# Reviewing a minibinder against the NADH:ubiquinone oxidoreductase 30kDa subunit domain

This site asks a binder to satisfy the backbone hydrogen bonds of an exposed strand, cover nonpolar loop residues and accommodate several acidic side chains. It belongs to a bacterial NADH:ubiquinone oxidoreductase 30kDa subunit domain-containing protein. All structures and effects on binding described here were computed, not measured.

Target sequence: MEYLKPDEIVELFKKKLDESAIIDSRVETKTAGVKKNSYSVIWLQVNPISFKDAIKLLCTIQFPHLAIISGNDLDKEIELTYHFSIYYGGRFKEISINLATYLPKEDLKIPTITDLIPGAQTTERELKEMFGVTIEGLPDLPNIFLPQDFPKGVYPLRKDEKGVEIKVERKDEVKKIE

Starting binder, 68 residues: DDYERKTERFDDPDGDYLIRITEYNKKDGTTTVTSTFYDKYDNIIRQRILRYGKIDGKLYIHVIIYNN

Predicted starting complex, target first:
Amino acid sequence: MEYLKPDEIVELFKKKLDESAIIDSRVETKTAGVKKNSYSVIWLQVNPISFKDAIKLLCTIQFPHLAIISGNDLDKEIELTYHFSIYYGGRFKEISINLATYLPKEDLKIPTITDLIPGAQTTERELKEMFGVTIEGLPDLPNIFLPQDFPKGVYPLRKDEKGVEIKVERKDEVKKIE
Amino acid sequence: DDYERKTERFDDPDGDYLIRITEYNKKDGTTTVTSTFYDKYDNIIRQRILRYGKIDGKLYIHVIIYNN
């Protein structure tokens, strides 16, 4: 596959997908590491109907690495952000690609991408357990994060859980297991 | 003696894996679930610590999120 510059990738998404698929986009340059090497970050907001098609298109550029799917409760919607990278480990500079979509709480459904990217399964199961998102096409497997006796219908990372007191803390350092 | 503890391992097809430690505290009736995600090279990717229980019939949940 030929190298595509970040702006060329954004234009490819806009060209190849349905005209309404890309709601918003931006490209940023960031620095990381001791030598302050620069890398590009693409952010794309994609409507839910076209979201899996956007991931299919990404796979045609290069098979991506999926680091995590993150969720954020925005009151009436849940924001999902799929954190990808391409050009990793190769002769080209790595590009981070964040695909975001917004699911209304009345319809928290999104197709699995495990048929495209098998390594997505665990992070998809985390979304299901923590936010109550239905991952269509994912097998009905036992919880891997929440224990089986956890109260049904309670989703720890939602902000709208009634009758439950939930505290969420985000930390920068992983605790050692001893 | 004061805790019931279970350790479980879940493997992803790509070699990443999850270690889940569930601890039930018999003294206060709370459960703590520590889920540590590792890559195939045994590096910690992320961690989630969930603690929950009931006090006077009300459910309390505390979630700690670590991303590496």

The starting binder paired its fifth strand with the target backbone from Glu165 to Lys171, while its other strands faced target Thr122, Glu126 and the loop around Phe145. Each variant was made from and compared with the parent, the best binder up to that point.

## Arg46 to Lys, Arg48 to Glu and Lys58 to Phe

The predicted outcome of these edits was a large loss of affinity. In the parent, both arginines formed salt bridges with target Glu126, and Lys58 paired with target Glu165. The variant could not be placed reliably. Putting a carboxylate beside Glu126 may have hurt, but that edit was not isolated.

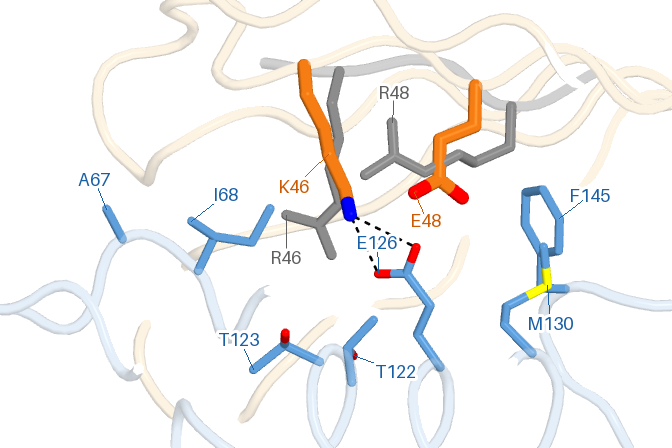
Arg46 to Lys and Arg48 to Glu, with old side chains gray, new ones orange and target residues, including Ile68, Glu126 and Phe145, blue. Only one of the repeated predictions is pictured each time, with dashes for its possible hydrogen bonds; the description keeps to bonds found in a majority of the models.

## Gln47 to Lys, Arg48 to Leu and Tyr66 to Phe

Modelled binding deteriorated sharply, leaving no dependable pose. Leucine could not keep the salt bridge to target Glu126, which is one possible cause. The other edits altered residues that had rested against target Val174 and Lys175.

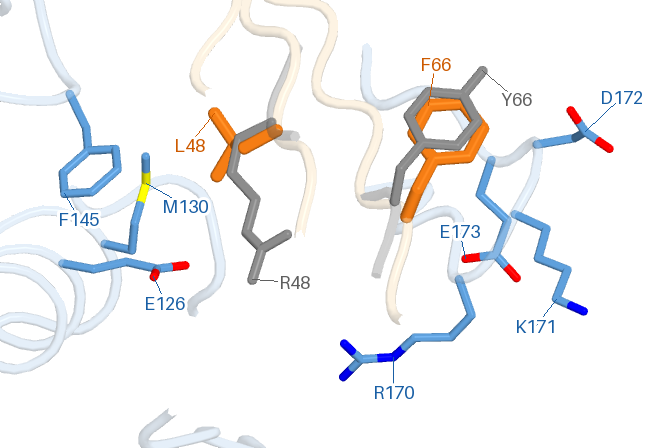
Tyr66 to Phe and Arg48 to Leu, with target Glu126, Phe145, Lys171 and Glu173.

## Leu18 to Ile and Asn67 to Pro

Predicted affinity improved after these edits, and both were carried forward. Leu18 had touched only target Ile144, whereas Ile18 also reached Thr122 and Phe145. Binder position 67 merely grazed the target before and after. Elsewhere, binder Asn68 gained a hydrogen bond to target Arg170. Better packing by the branched isoleucine or stiffening by proline could have contributed.

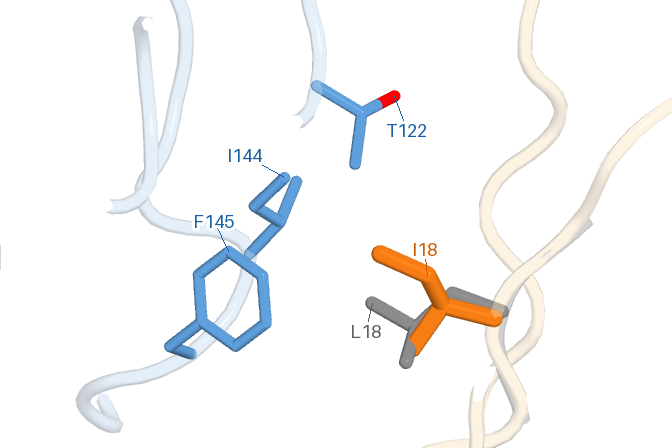
Leu18 to Ile, with target Thr122, Ile144 and Phe145.

## Phe10 to Leu and Tyr60 to Lys

With these edits, the modelled complex seemed more loosely bound. Leu10 still met target Ile144, and Lys60 added a salt bridge to target Glu165. However, binder Ile18 and Arg20 lost contact with target Phe145, and the new charge pair apparently did not compensate.

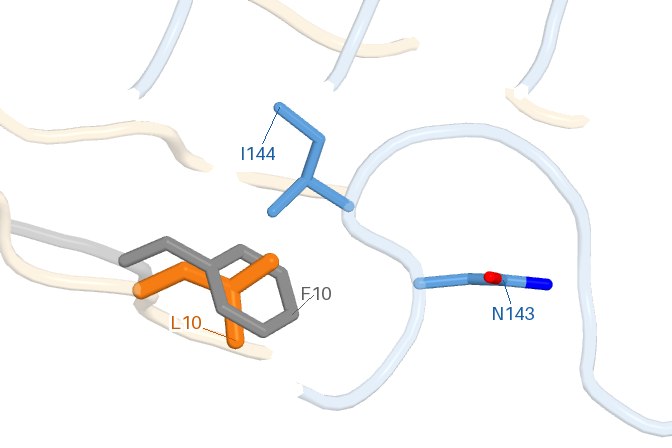
Phe10 to Leu, with target Asn143 and Ile144.

## Leu50 to Val, Tyr52 to Val and Pro67 to Tyr

This variant was predicted to come out far behind the parent. Leu50 had covered target Phe150 and Pro156, while Tyr52 lay against Pro147 and Phe150 and hydrogen bonded to Asp149. Valines may be too short for that surface, though the pose was uncertain and replacing Pro67 could also have mattered.

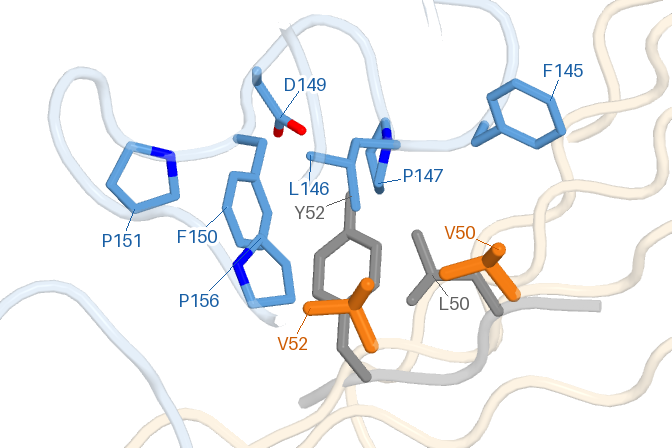
Tyr52 to Val and Leu50 to Val, with target Pro147, Asp149, Phe150 and Pro156.

## Leu59 to Arg and Ile65 to Trp

The prediction for this pair was a large loss of affinity. Leu59 had sat among target Pro151, Val154 and Val164, and Ile65 against Leu157 and Arg170. No trustworthy complex emerged, so charge in a nonpolar patch and excess bulk remained possible explanations.

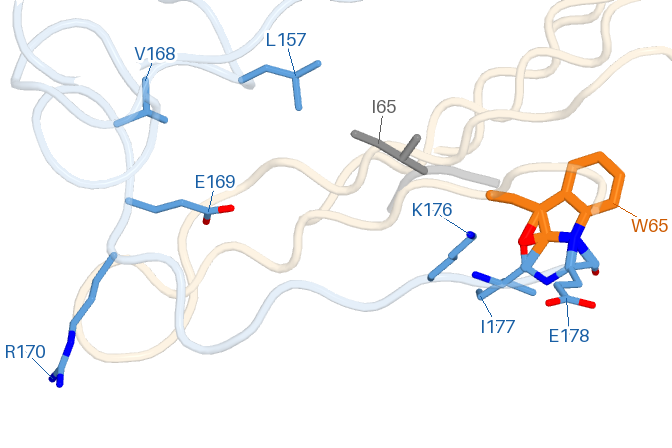
Ile65 to Trp, with target Leu157, Val168 and Arg170.

## His62 to Tyr

Computed binding deteriorated greatly versus the parent. His62 had leaned on target Lys167 and hydrogen bonded to Glu169. Tyrosine lost that bond and only brushed the target, and the binder shifted. The larger ring probably could not reproduce histidine's hydrogen bond geometry.

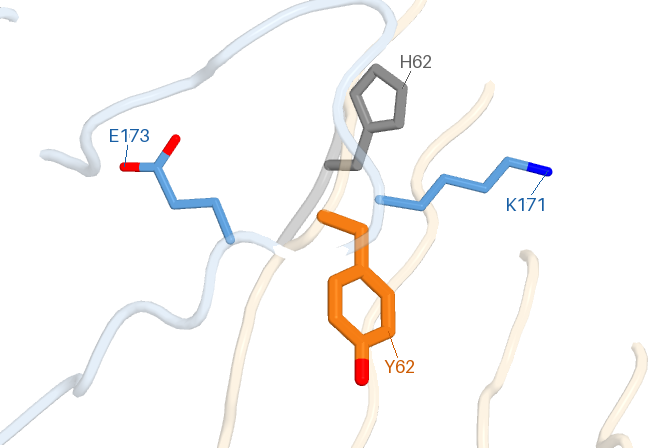
His62 to Tyr, with the old binder laid onto the new pose near target Lys171 and Glu173.

## Leu50 to Ile

Predicted affinity was reduced after this edit. The side chain exchanged target Phe150 and Pro156 for Met130, and binder Asn68 lost its hydrogen bond to target Arg170. Moving the branch point seemed to redirect packing unfavorably in this parent.

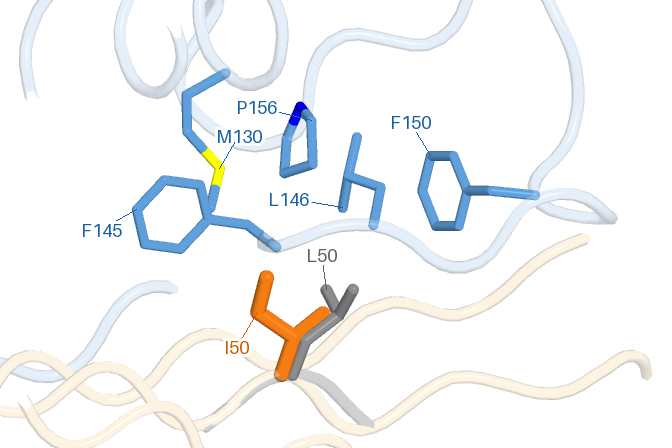
Leu50 to Ile, with target Met130, Phe150 and Pro156.

## Tyr52 to Gln and Leu59 to Ile

With these edits, the predicted complex seemed far more loosely bound and had no reliable arrangement. The variant removed the ring beside target Pro147 and Phe150 and reshaped the side chain facing Pro151, Val154 and Val164. Either change could have spoiled the nonpolar fit.

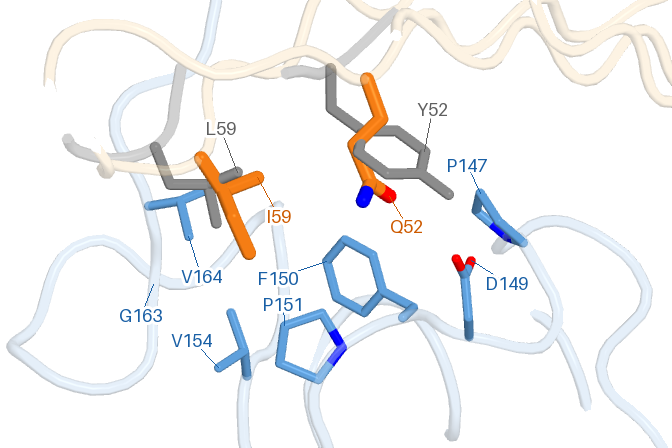
Leu59 to Ile and Tyr52 to Gln, with target Pro147, Phe150, Pro151 and Val164.

## Ile65 to Glu

This variant was expected to come out about level with the parent and was not kept. Glu65 preserved the backbone pairing and formed a salt bridge with target Arg170, but gave up Leu157 and approached the like charge of Glu126. These effects may have cancelled.

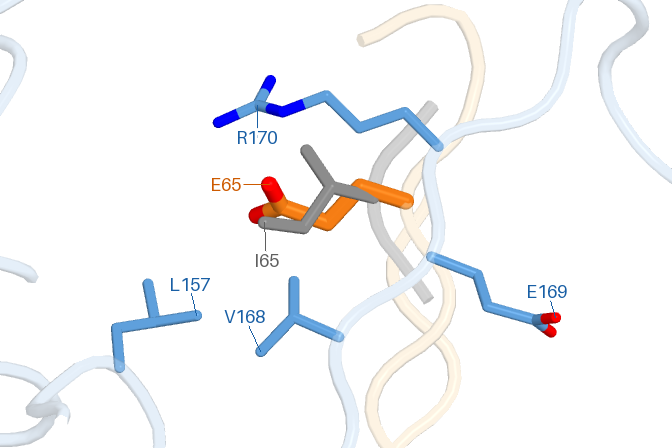
Ile65 to Glu, with target Leu157, Glu169 and Arg170.

## Asp12 to Lys and Arg48 to Asn

The predicted result was a loss of affinity. Lys12 touched target Thr122 without the hydrogen bond that aspartate had made. Asn48 replaced the salt bridge to target Glu126 with a hydrogen bond. Either loss of polar complementarity could have been responsible.

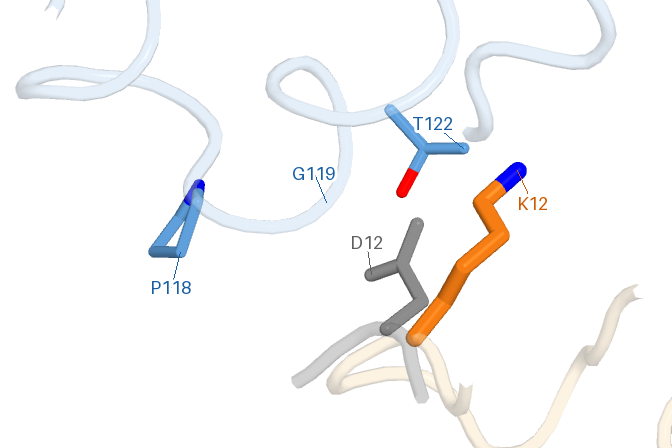
Asp12 to Lys, with target Pro118, Gly119 and Thr122.

## Asp12 to Asn

Modelled binding improved over the parent, and the edit was carried forward. Aspartate had hydrogen bonded to target Thr122; asparagine bonded to the backbone of Gly119 and Thr122 and nestled against both. Binder Pro13 also reached target Pro118. An amide can donate hydrogen bonds as well as accept them, which probably suited this helix better than a carboxylate.

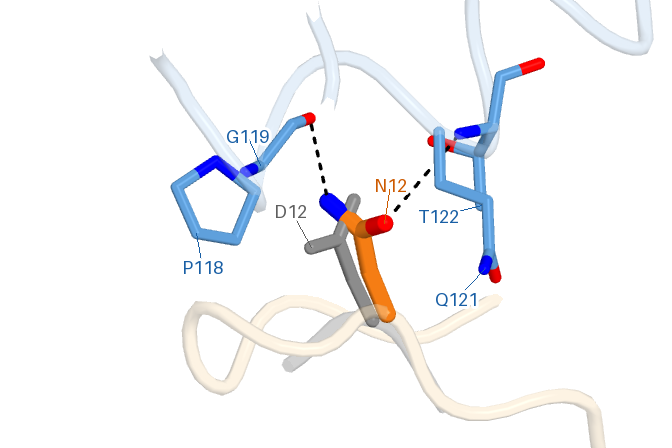
Asp12 to Asn, with target Pro118, Gly119, Gln121 and Thr122.

## Ser35 to Asn

Computed affinity fell after this edit. Serine and asparagine both lay against target Phe145, so the contacts did not explain the decline.

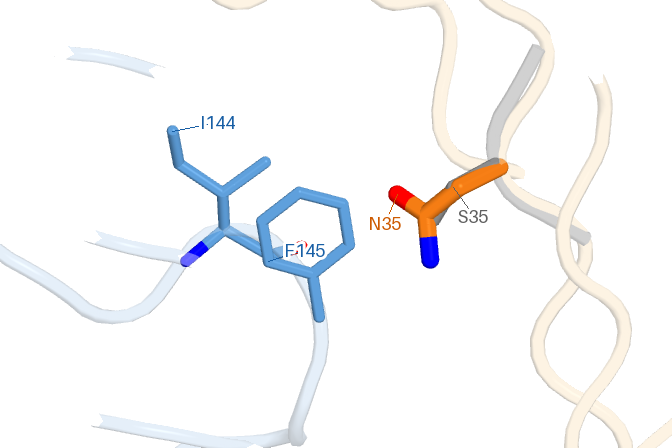
Ser35 to Asn, with target Ile144 and Phe145.

## Tyr66 to Gln

With glutamine here, the modelled complex seemed much more loosely bound. Tyr66 had spanned target Lys171, Glu173, Val174 and Lys175, whereas Gln66 held no lasting contact. The binder moved, and its Ile61 lost backbone pairing with target Glu165. The broad ring may have helped hold the paired strands in place.

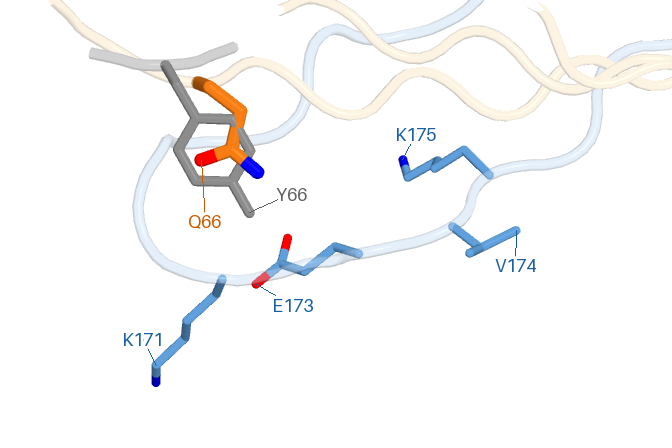
Tyr66 to Gln, with target Lys171, Glu173, Val174 and Lys175.

## Gln47 to Tyr and Leu59 to Phe

This pair was predicted to fall far behind the parent. Tyr47 lost glutamine's packing and its hydrogen bond to the backbone of target Lys175. Phe59 kept target Pro151 but lost Val154, Val164 and the backbone bond to Glu165. Both rings appeared to fit poorly, though their effects were not separated.

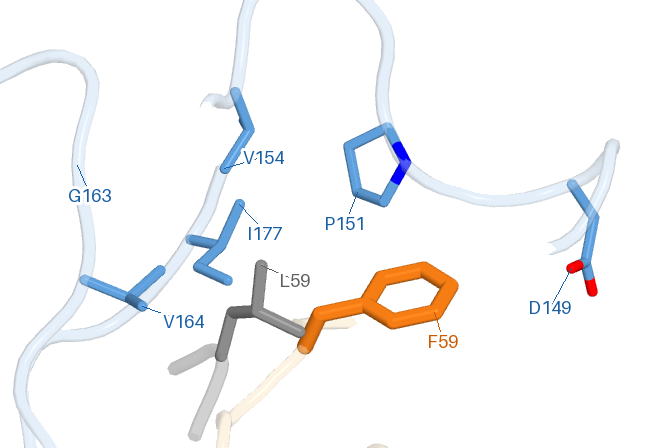
Leu59 to Phe, with target Pro151, Val154 and Val164.

## Asn68 to Ser

The prediction was essentially no change in affinity, and the parent was retained. Binder Asn68 had touched target Arg170 and paired with the backbone of Lys171. Serine made no persistent contact, suggesting that these terminal interactions contributed little.

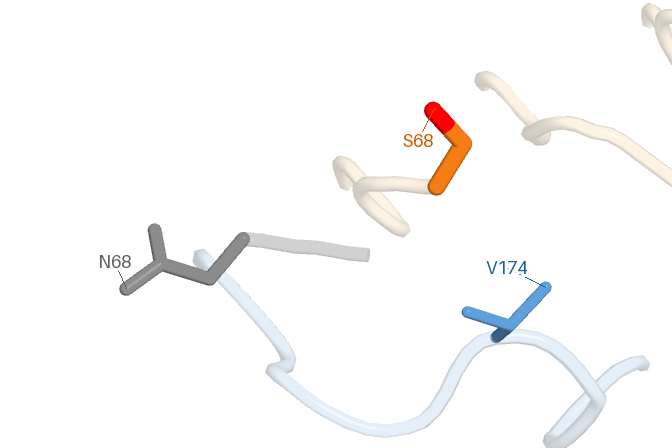
Asn68 to Ser, with the old binder laid onto the new pose near target Val174.

## Phe37 to Trp, Leu59 to Ile and Ile65 to Phe

Predicted binding deteriorated steeply. Trp37 still met target Phe145, Ile59 lost Val154, and Phe65 added Val168. These modest contact changes did not account for so large a drop.

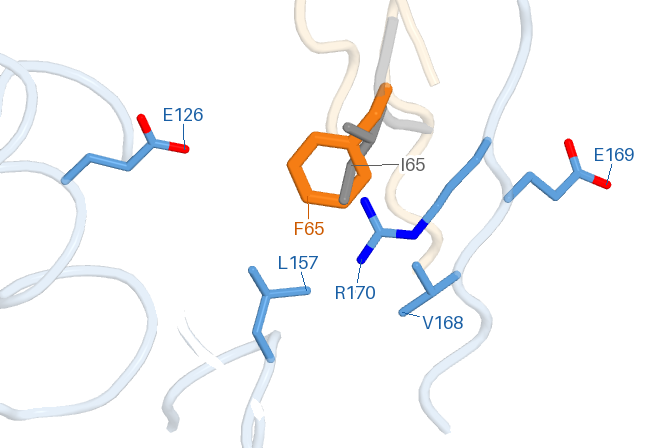
Ile65 to Phe, with target Leu157, Val168 and Arg170.

## Ser35 to Asn, Leu50 to Ile and Asn68 to Gly

Predicted affinity improved after these edits, and all three were kept. Asn35 added a hydrogen bond to the backbone of target Phe145, Ile50 moved from target Phe150 to Met130 and Pro156, and Gly68 let go of the target. Binder Ile18, Thr22 and Phe37 gained contact with target Phe145, Pro147 and Glu126, respectively.

Asn35 and Ile50 had each been unfavorable alone, the latter in an earlier parent, and Gly68 was never tried alone. The edits may have allowed the sheet to settle differently together, but none can take individual credit.

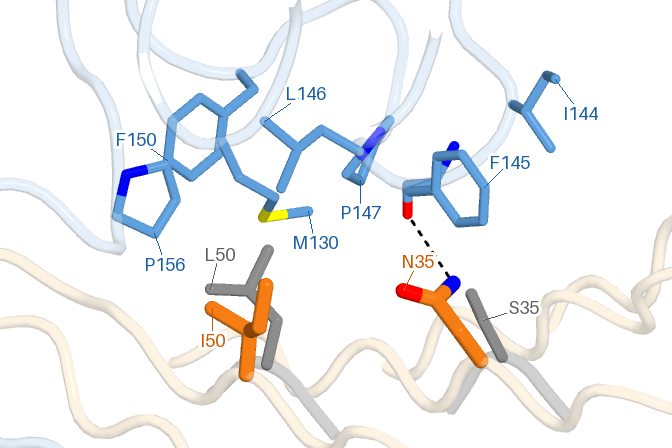
Leu50 to Ile and Ser35 to Asn, with target Met130, Phe145, Phe150 and Pro156.

## The resulting design

That last variant was the best overall, with predicted binding far better than the start. It carried Asp12 to Asn, Leu18 to Ile, Ser35 to Asn, Leu50 to Ile, Asn67 to Pro and Asn68 to Gly.

Final sequence: DDYERKTERFDNPDGDYIIRITEYNKKDGTTTVTNTFYDKYDNIIRQRIIRYGKIDGKLYIHVIIYPG

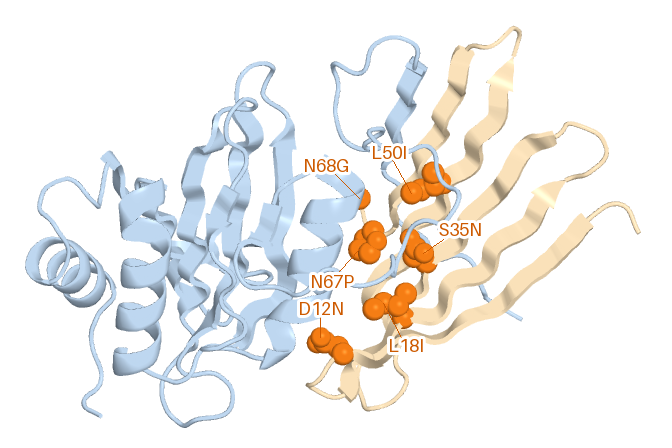
The final complex, with the target pale blue, the binder pale orange and side chains that differ from the start as orange spheres.

## What this target wants from a binder

The predictions favor an edge strand whose positions 59, 61, 63 and 65 pair with the target backbone from Gly163 to Lys171. Single edits support keeping binder His62 for its hydrogen bond to target Glu169, and the broad ring of Tyr66 beside target Val174. Leucine looks safest at 59: every replacement fared far worse, although always alongside other edits. Position 65 tolerated glutamate, while variants that included large aromatics there did poorly.

Across the sheet, the predictions favor a neutral amide at binder position 12, by target Gly119 and Thr122, and nonpolar cover from Phe10, Ile18 and Tyr52 over the target loop from Ile144 to Phe150. Binder Arg46 and Arg48 complement target Glu126, and every combination that removed Arg48 lost predicted affinity. Asn35 and Ile50 were favored only as a set with Gly68.

The changes to avoid, on these predictions, are removing positive charge near target Glu126, shrinking the aromatic residues at binder positions 52 and 66, and putting tyrosine at 62.